# Reading the interface of a minibinder and an SDR oxidoreductase

Target sequence: MSQTMTTSPQHDLPFAGRVAIVTGAASGIGLATVELLHAQGARIVAVGRGDNVKALARDSIVPLVADVAQEASAARAVDTALSEFGQLDILVNNAVSSSTALGRDEP

Starting minibinder: LSRIDVELDENGYAIVRTDNPDVSFKPIGKPTELAGYRVFRLEAFDKNGEKGKATLFYDPKRKRYYIFVHLPSSTPIFEVN

A model of the two together, with the target as the first chain:
């Protein structure tokens, strides 16, 4: 084991060993968040409503097509993090879901 | 990263506090059970007072809370507690 090799390139990674769920992950702020957390050492369940979230699949990123406004889908996202990575440490709540988005409370 | 702190009141509602100044929560119902989790439903409010919702899961196996937050303009990030 090389302490200098492991320490120098990656010991500054603030999310090494952490597991995150990122909702709304397929585009915009959610996608940028997935990329940032992954670059900083996190393992990620990347959740989006559309199939385009599957394009994020790679080592330490597991995509999940789900609408986490639905309670059962949110439970599946938690179960995915626990089954795939053994833990869950961070939730990034990026999916927009409100009565405002449904047109009643729009300013 | 933000953290949450959860306490149950005498009526079984989840009182959720956070160190994130941009979001607050109020309980809106009694807990239910789903897929082995206890589920608490909350209203969430952003820094502008705009209303969304949150779903708080309690995992009795790991004794941890997970919170999903749906706000019109905010993307809060929480550590699991």

The target is an SDR family NAD(P)-dependent oxidoreductase from Pseudomonadota, possibly just one domain of it. The site spans a helix running from Glu71 to Leu82, a strand from Ile90 to Asn93, and nearby loops. The 81-residue binder meets it mainly with strands of its own.

All structures and binding changes here are a computer model's predictions, not observations. Every substitution is in the binder, and each design is compared with the current lead, initially the starting sequence.

## The hydrophobic patch and its surroundings

Q: What does Phe68Trp do?

A: The design is inferior by the score. From its strand, Phe68 nestles among the target's Thr23, Val68, Ala74, Val78 and Leu91. With tryptophan, the complex cannot be modelled reliably, perhaps because the larger ring fits this mostly nonpolar pocket poorly.

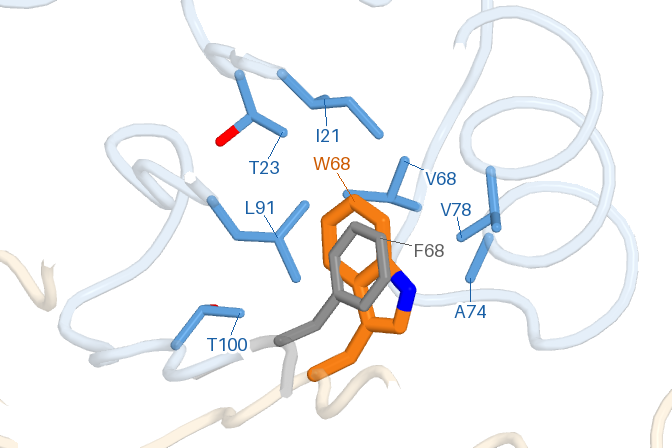
Phe68Trp near the target's Thr23, Val68, Ala74, Val78 and Leu91, with the old side chain gray, the new one orange and target residues blue. Only one of the repeated predictions is pictured each time, with dashes for its possible hydrogen bonds; the text follows the consensus of the predictions, so the two can differ.

Q: How do Val39Leu and Lys53Arg fare together?

A: They score about level with the current lead, which stays. At strand position 39, leucine rests against the target's Glu71, which valine only grazes. Arg53 brushes the target's Ala69, where lysine has no stable partner. The binder shifts, and the added contact brings no clear benefit.

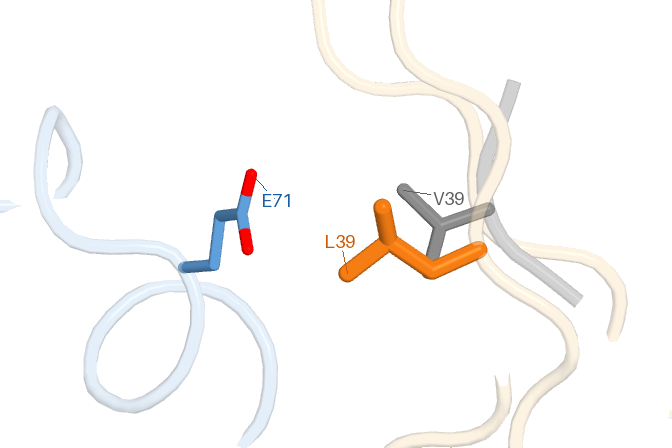
Val39Leu beside the target's Glu71.

Q: What about Phe68Leu with Ile77Met?

A: This pair is far inferior by the score, and no dependable pose emerges. Leucine may underfill the pocket that holds Phe68, while flexible methionine may replace Ile77 poorly against the target's Val92. Either could be responsible.

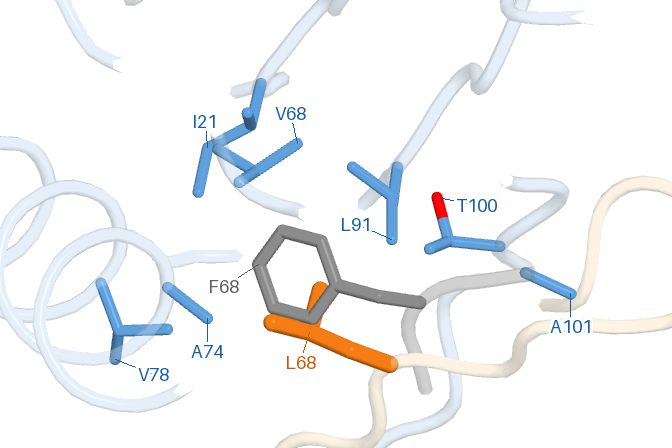
Phe68Leu among the target's Ile21, Val68, Ala74, Val78 and Leu91.

Q: What follows from Val80Arg, near the binder's C-terminus?

A: By the score, it is inferior. Val80 lies against the target's Leu88 and Asp89 and forms a backbone hydrogen bond with Asp89. Arginine holds no lasting contact and the binder moves, suggesting that a compact nonpolar side chain suits this spot.

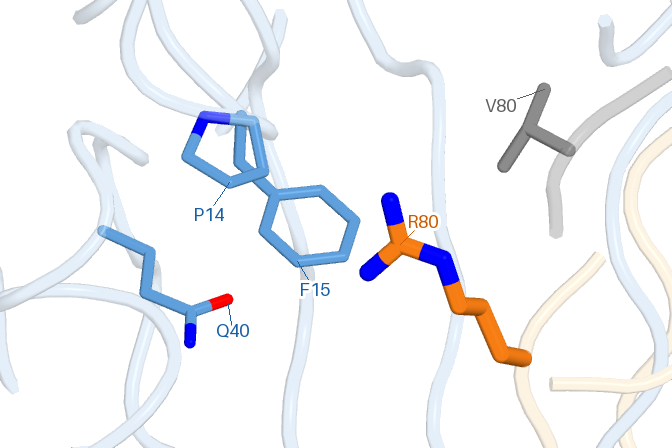
Val80Arg near the target's Pro14, Phe15 and Gln40, with the old binder overlaid on the new pose.

Q: How does Arg64Val combined with Tyr66Val compare?

A: It is far inferior, with no trustworthy placement of the binder. In the current lead, Arg64 only skims the target's Leu88 and Asp89, while Tyr66, on the same strand, covers the target's Val78 and Leu88. Losing that aromatic cover is a plausible cause, though the substitutions are not separated.

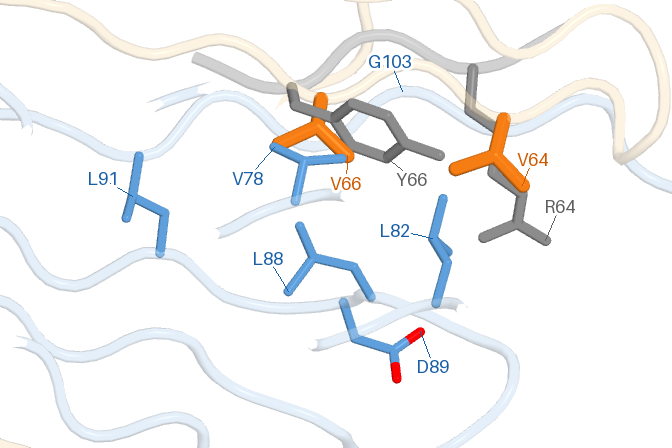
Tyr66Val and Arg64Val near the target's Val78, Leu82, Leu88 and Asp89.

## The helix face and the strand edge

Q: What happens with Arg41Ser?

A: The score rates it inferior. Arg41 reaches from a strand to form a salt bridge with the target's Glu71, which short, neutral serine scarcely reaches. A new hydrogen bond from the binder's Thr75 to the target's Asn94 apparently does not compensate.

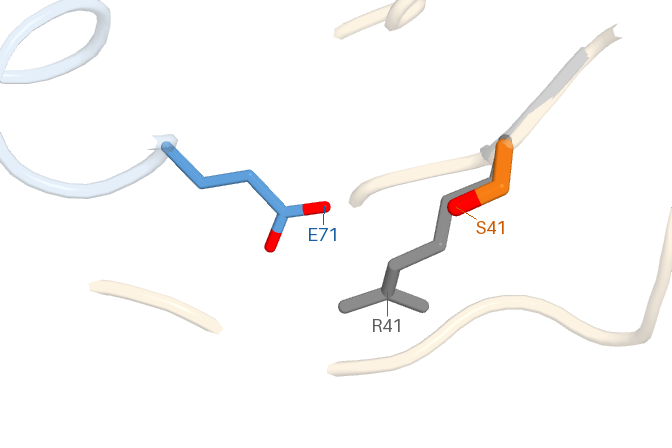
Arg41Ser opposite the target's Glu71.

Q: Where does Thr75Gln, in a loop, leave the design?

A: It is roughly tied by the score, so the current lead remains. Glutamine leans on the target's Asn93 and Asn94, as threonine does. The pose shifts, and the binder's Val69 stops packing against Asn93.

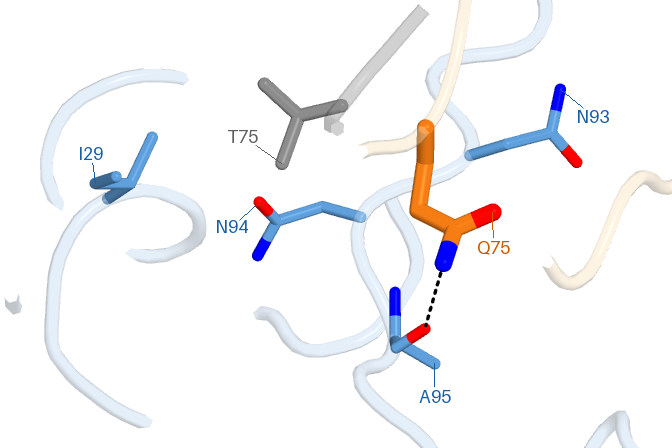
Thr75Gln beside the target's Asn93, Asn94 and Ala95.

Q: What comes of Val39Arg plus Phe57Tyr?

A: The result is far inferior by the score, and its pose is uncertain. In the current lead, Val39 is at the fringe of the target's Glu71, and the strand residue Phe57 lies over the target's Glu71, Ala74 and Ala75. A long charged side chain and an added hydroxyl might crowd this helix face.

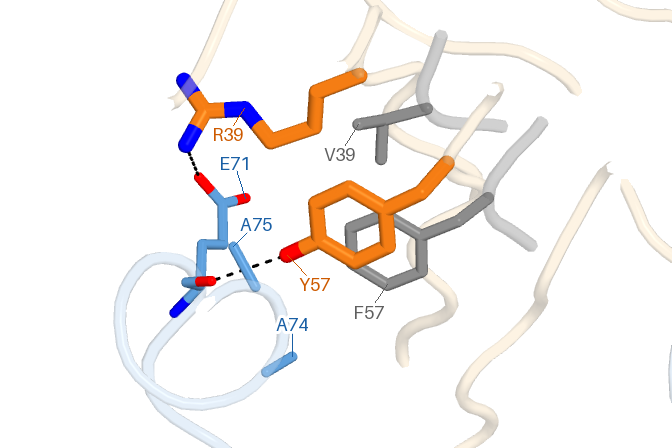
Phe57Tyr and Val39Arg facing the target's Glu71, Ala74 and Ala75.

Q: How does Arg41His perform?

A: It is inferior by the score. The salt bridge to the target's Glu71 becomes a hydrogen bond. Histidine is shorter and usually uncharged, so it probably complements the carboxylate less well.

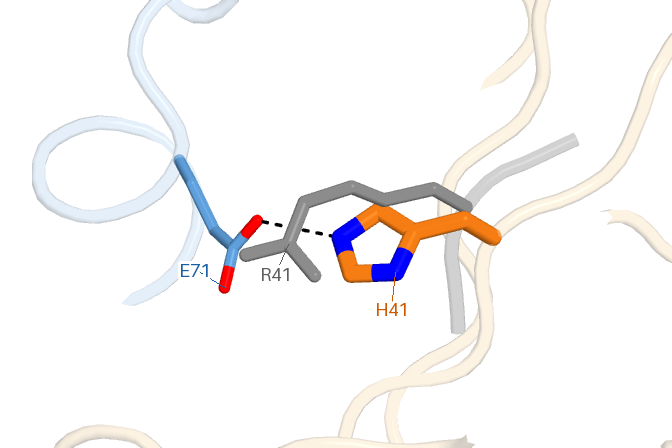
Arg41His beside the target's Glu71.

Q: What is the effect of Lys53Glu with Phe78Tyr?

A: By the score, the design is far inferior, and the model cannot place it with confidence. In the current lead, Lys53 has no regular partner, and Phe78 pairs with the target's Leu91 through backbone atoms that tyrosine also has. These contacts do not explain the drop.

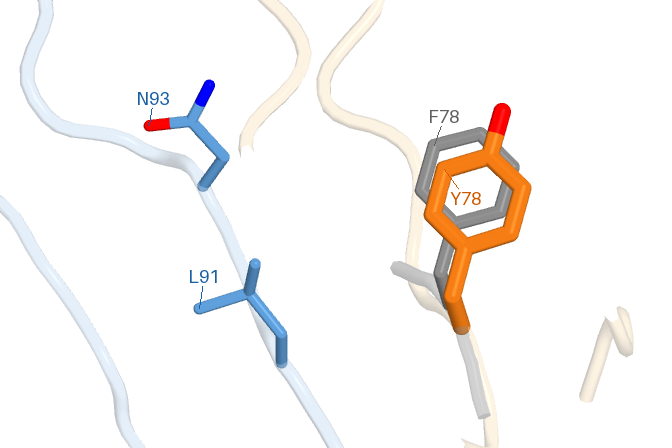
Phe78Tyr near the target's Leu91 and Asn93.

Q: And Arg41Lys?

A: It is inferior by the score. Lysine keeps the salt bridge and also packs against the target's Glu71, but the binder shifts. Charge alone seems insufficient: arginine's reach and broad guanidinium group may matter, which would also fit the serine and histidine results.

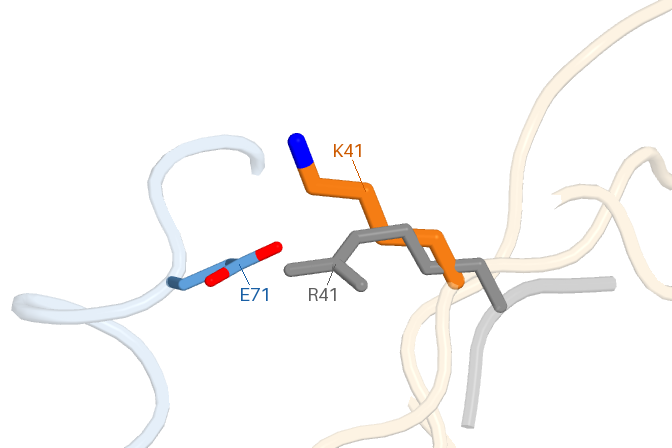
Arg41Lys next to the target's Glu71.

## Around the rim of the site

Q: What does His70Thr, on the strand carrying Phe68, change?

A: The score is about even, and the current lead stands. Histidine touches the target's Val68, whereas threonine, in a shifted pose, meets the target's Val96 and Ser97. One contact seems to substitute for the other.

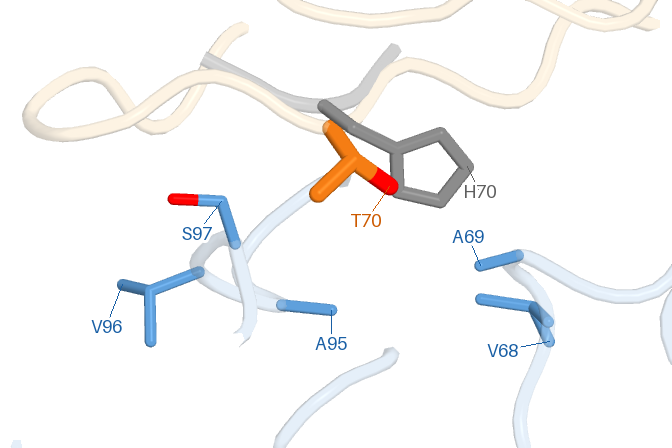
His70Thr near the target's Val68, Val96 and Ser97.

Q: How does the loop substitution Arg62Tyr turn out?

A: The design is inferior by the score. Both side chains rest on the target's Leu82, so the contacts offer no clear reason.

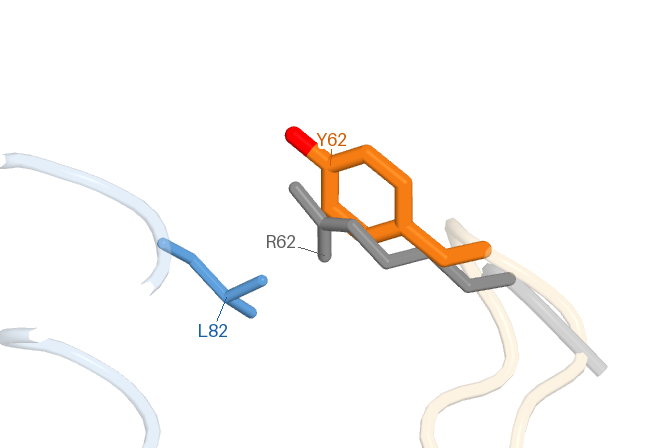
Arg62Tyr against the target's Leu82.

Q: What does Val80Asp bring?

A: It proves inferior by the score. Aspartate keeps the backbone hydrogen bond and packing with the target's Asp89, but loses valine's contact with Leu88. It also puts two negative charges close together, which probably adds repulsion.

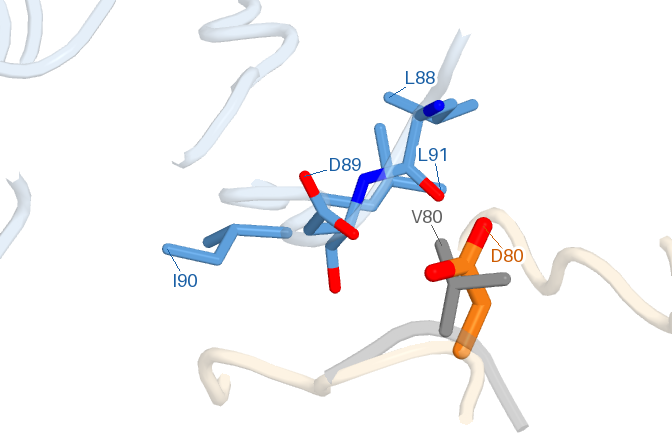
Val80Asp near the target's Leu88 and Asp89.

Q: How do Val69Asn and Val80His do as a pair?

A: They are far inferior by the score and give no reliable pose. In the current lead, Val69 packs against the target's Asn93 and hydrogen-bonds to it through the backbone. Asparagine favors strands less than valine, and histidine again replaces the nonpolar group beside the target's Leu88. Both may contribute.

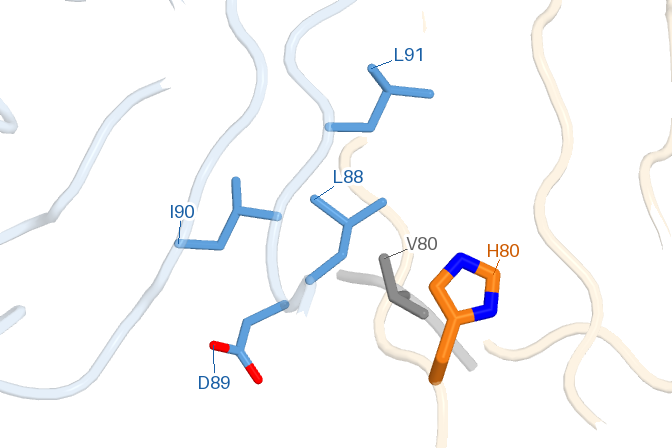
Val80His near the target's Leu88, Asp89 and Ile90.

Q: What about Phe57Tyr paired with Glu79Lys?

A: The score marks this design inferior. Tyr57 hydrogen-bonds to the backbone of the target's Glu71 and still touches Ala74, but no longer Ala75. Lys79 gives up glutamate's salt bridge to the target's Arg18 and only brushes Asp89. These losses may outweigh the new bond.

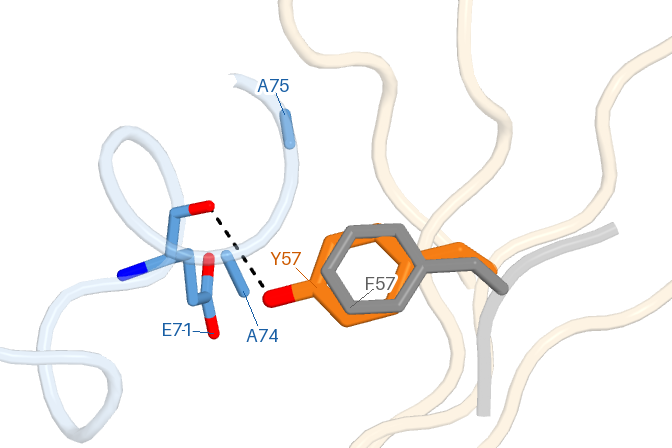
Phe57Tyr beside the target's Glu71, Ala74 and Ala75.

## Alongside the target's Asn93

Q: What does Val69Thr do?

A: It is far superior by the score and becomes the current lead. Threonine keeps valine's packing and backbone hydrogen bond with the target's Asn93, and the binder's Leu71 gains a backbone hydrogen bond with the target's Ser97. Threonine is branched like valine but more polar, so it may preserve the strand while better suiting an asparagine neighbor.

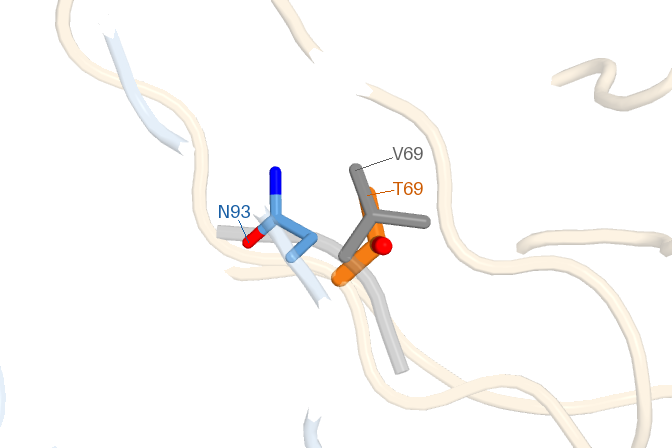
Val69Thr beside the target's Asn93.

Q: With Thr69 in place, how do Thr75Gln and Pro76Phe fare?

A: The design is superior by the score, and both substitutions are kept. Where Thr75 just packs against the target's Asn94, Gln75 also hydrogen-bonds to it and to Thr33, and touches Val92. Phe76 retains proline's backbone bonds to the target's Asn93 but not its packing.

Elsewhere, the binder's Lys53 gains a backbone bond to the target's Ala101 and contact with Gly103, Tyr66 reaches the target's Leu91, and the Leu71 bond to Ser97 disappears. Thr75Gln alone is neutral on the starting sequence and Pro76Phe is never tested alone, so neither can take the credit.

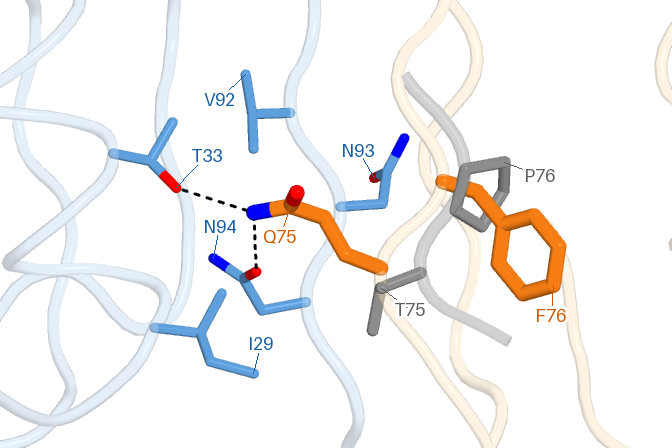
Thr75Gln and Pro76Phe near the target's Thr33, Val92, Asn93 and Asn94.

## The whole interface

The best design carries Val69Thr, Thr75Gln and Pro76Phe. It is far superior to the start by the score, and its interface is predicted with confidence.

Final sequence: LSRIDVELDENGYAIVRTDNPDVSFKPIGKPTELAGYRVFRLEAFDKNGEKGKATLFYDPKRKRYYIFTHLPSSQFIFEVN

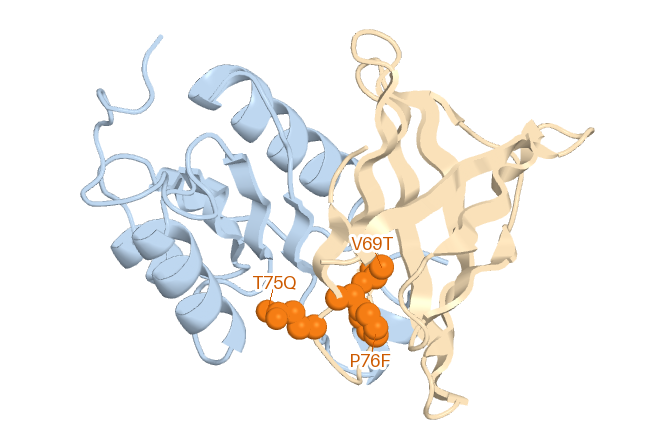
The final complex, with the target pale blue, the binder pale orange and the substituted side chains as orange spheres.

The predictions favor a binder that combines nonpolar packing with backbone pairing. Phenylalanine at binder position 68 fills the pocket around the target's Val68, Ala74, Val78 and Leu91. Phe57 and Tyr66 cover the neighboring surface, although their replacements are tested only in pairs. Binder residues 76, 78 and 80 run along the target's Asp89 to Asn93, with Val80 also packing against Leu88.

Among polar contacts, the predictions favor Arg41 opposite the target's Glu71, Thr69 beside its Asn93, and Gln75, accompanied by Phe76, near its Thr33 and Asn94. They also prefer arginine to tyrosine at binder position 62.

They argue against resizing Phe68, replacing Arg41 even with lysine, or putting a charge at position 80, and against assuming that an extra contact makes a better design.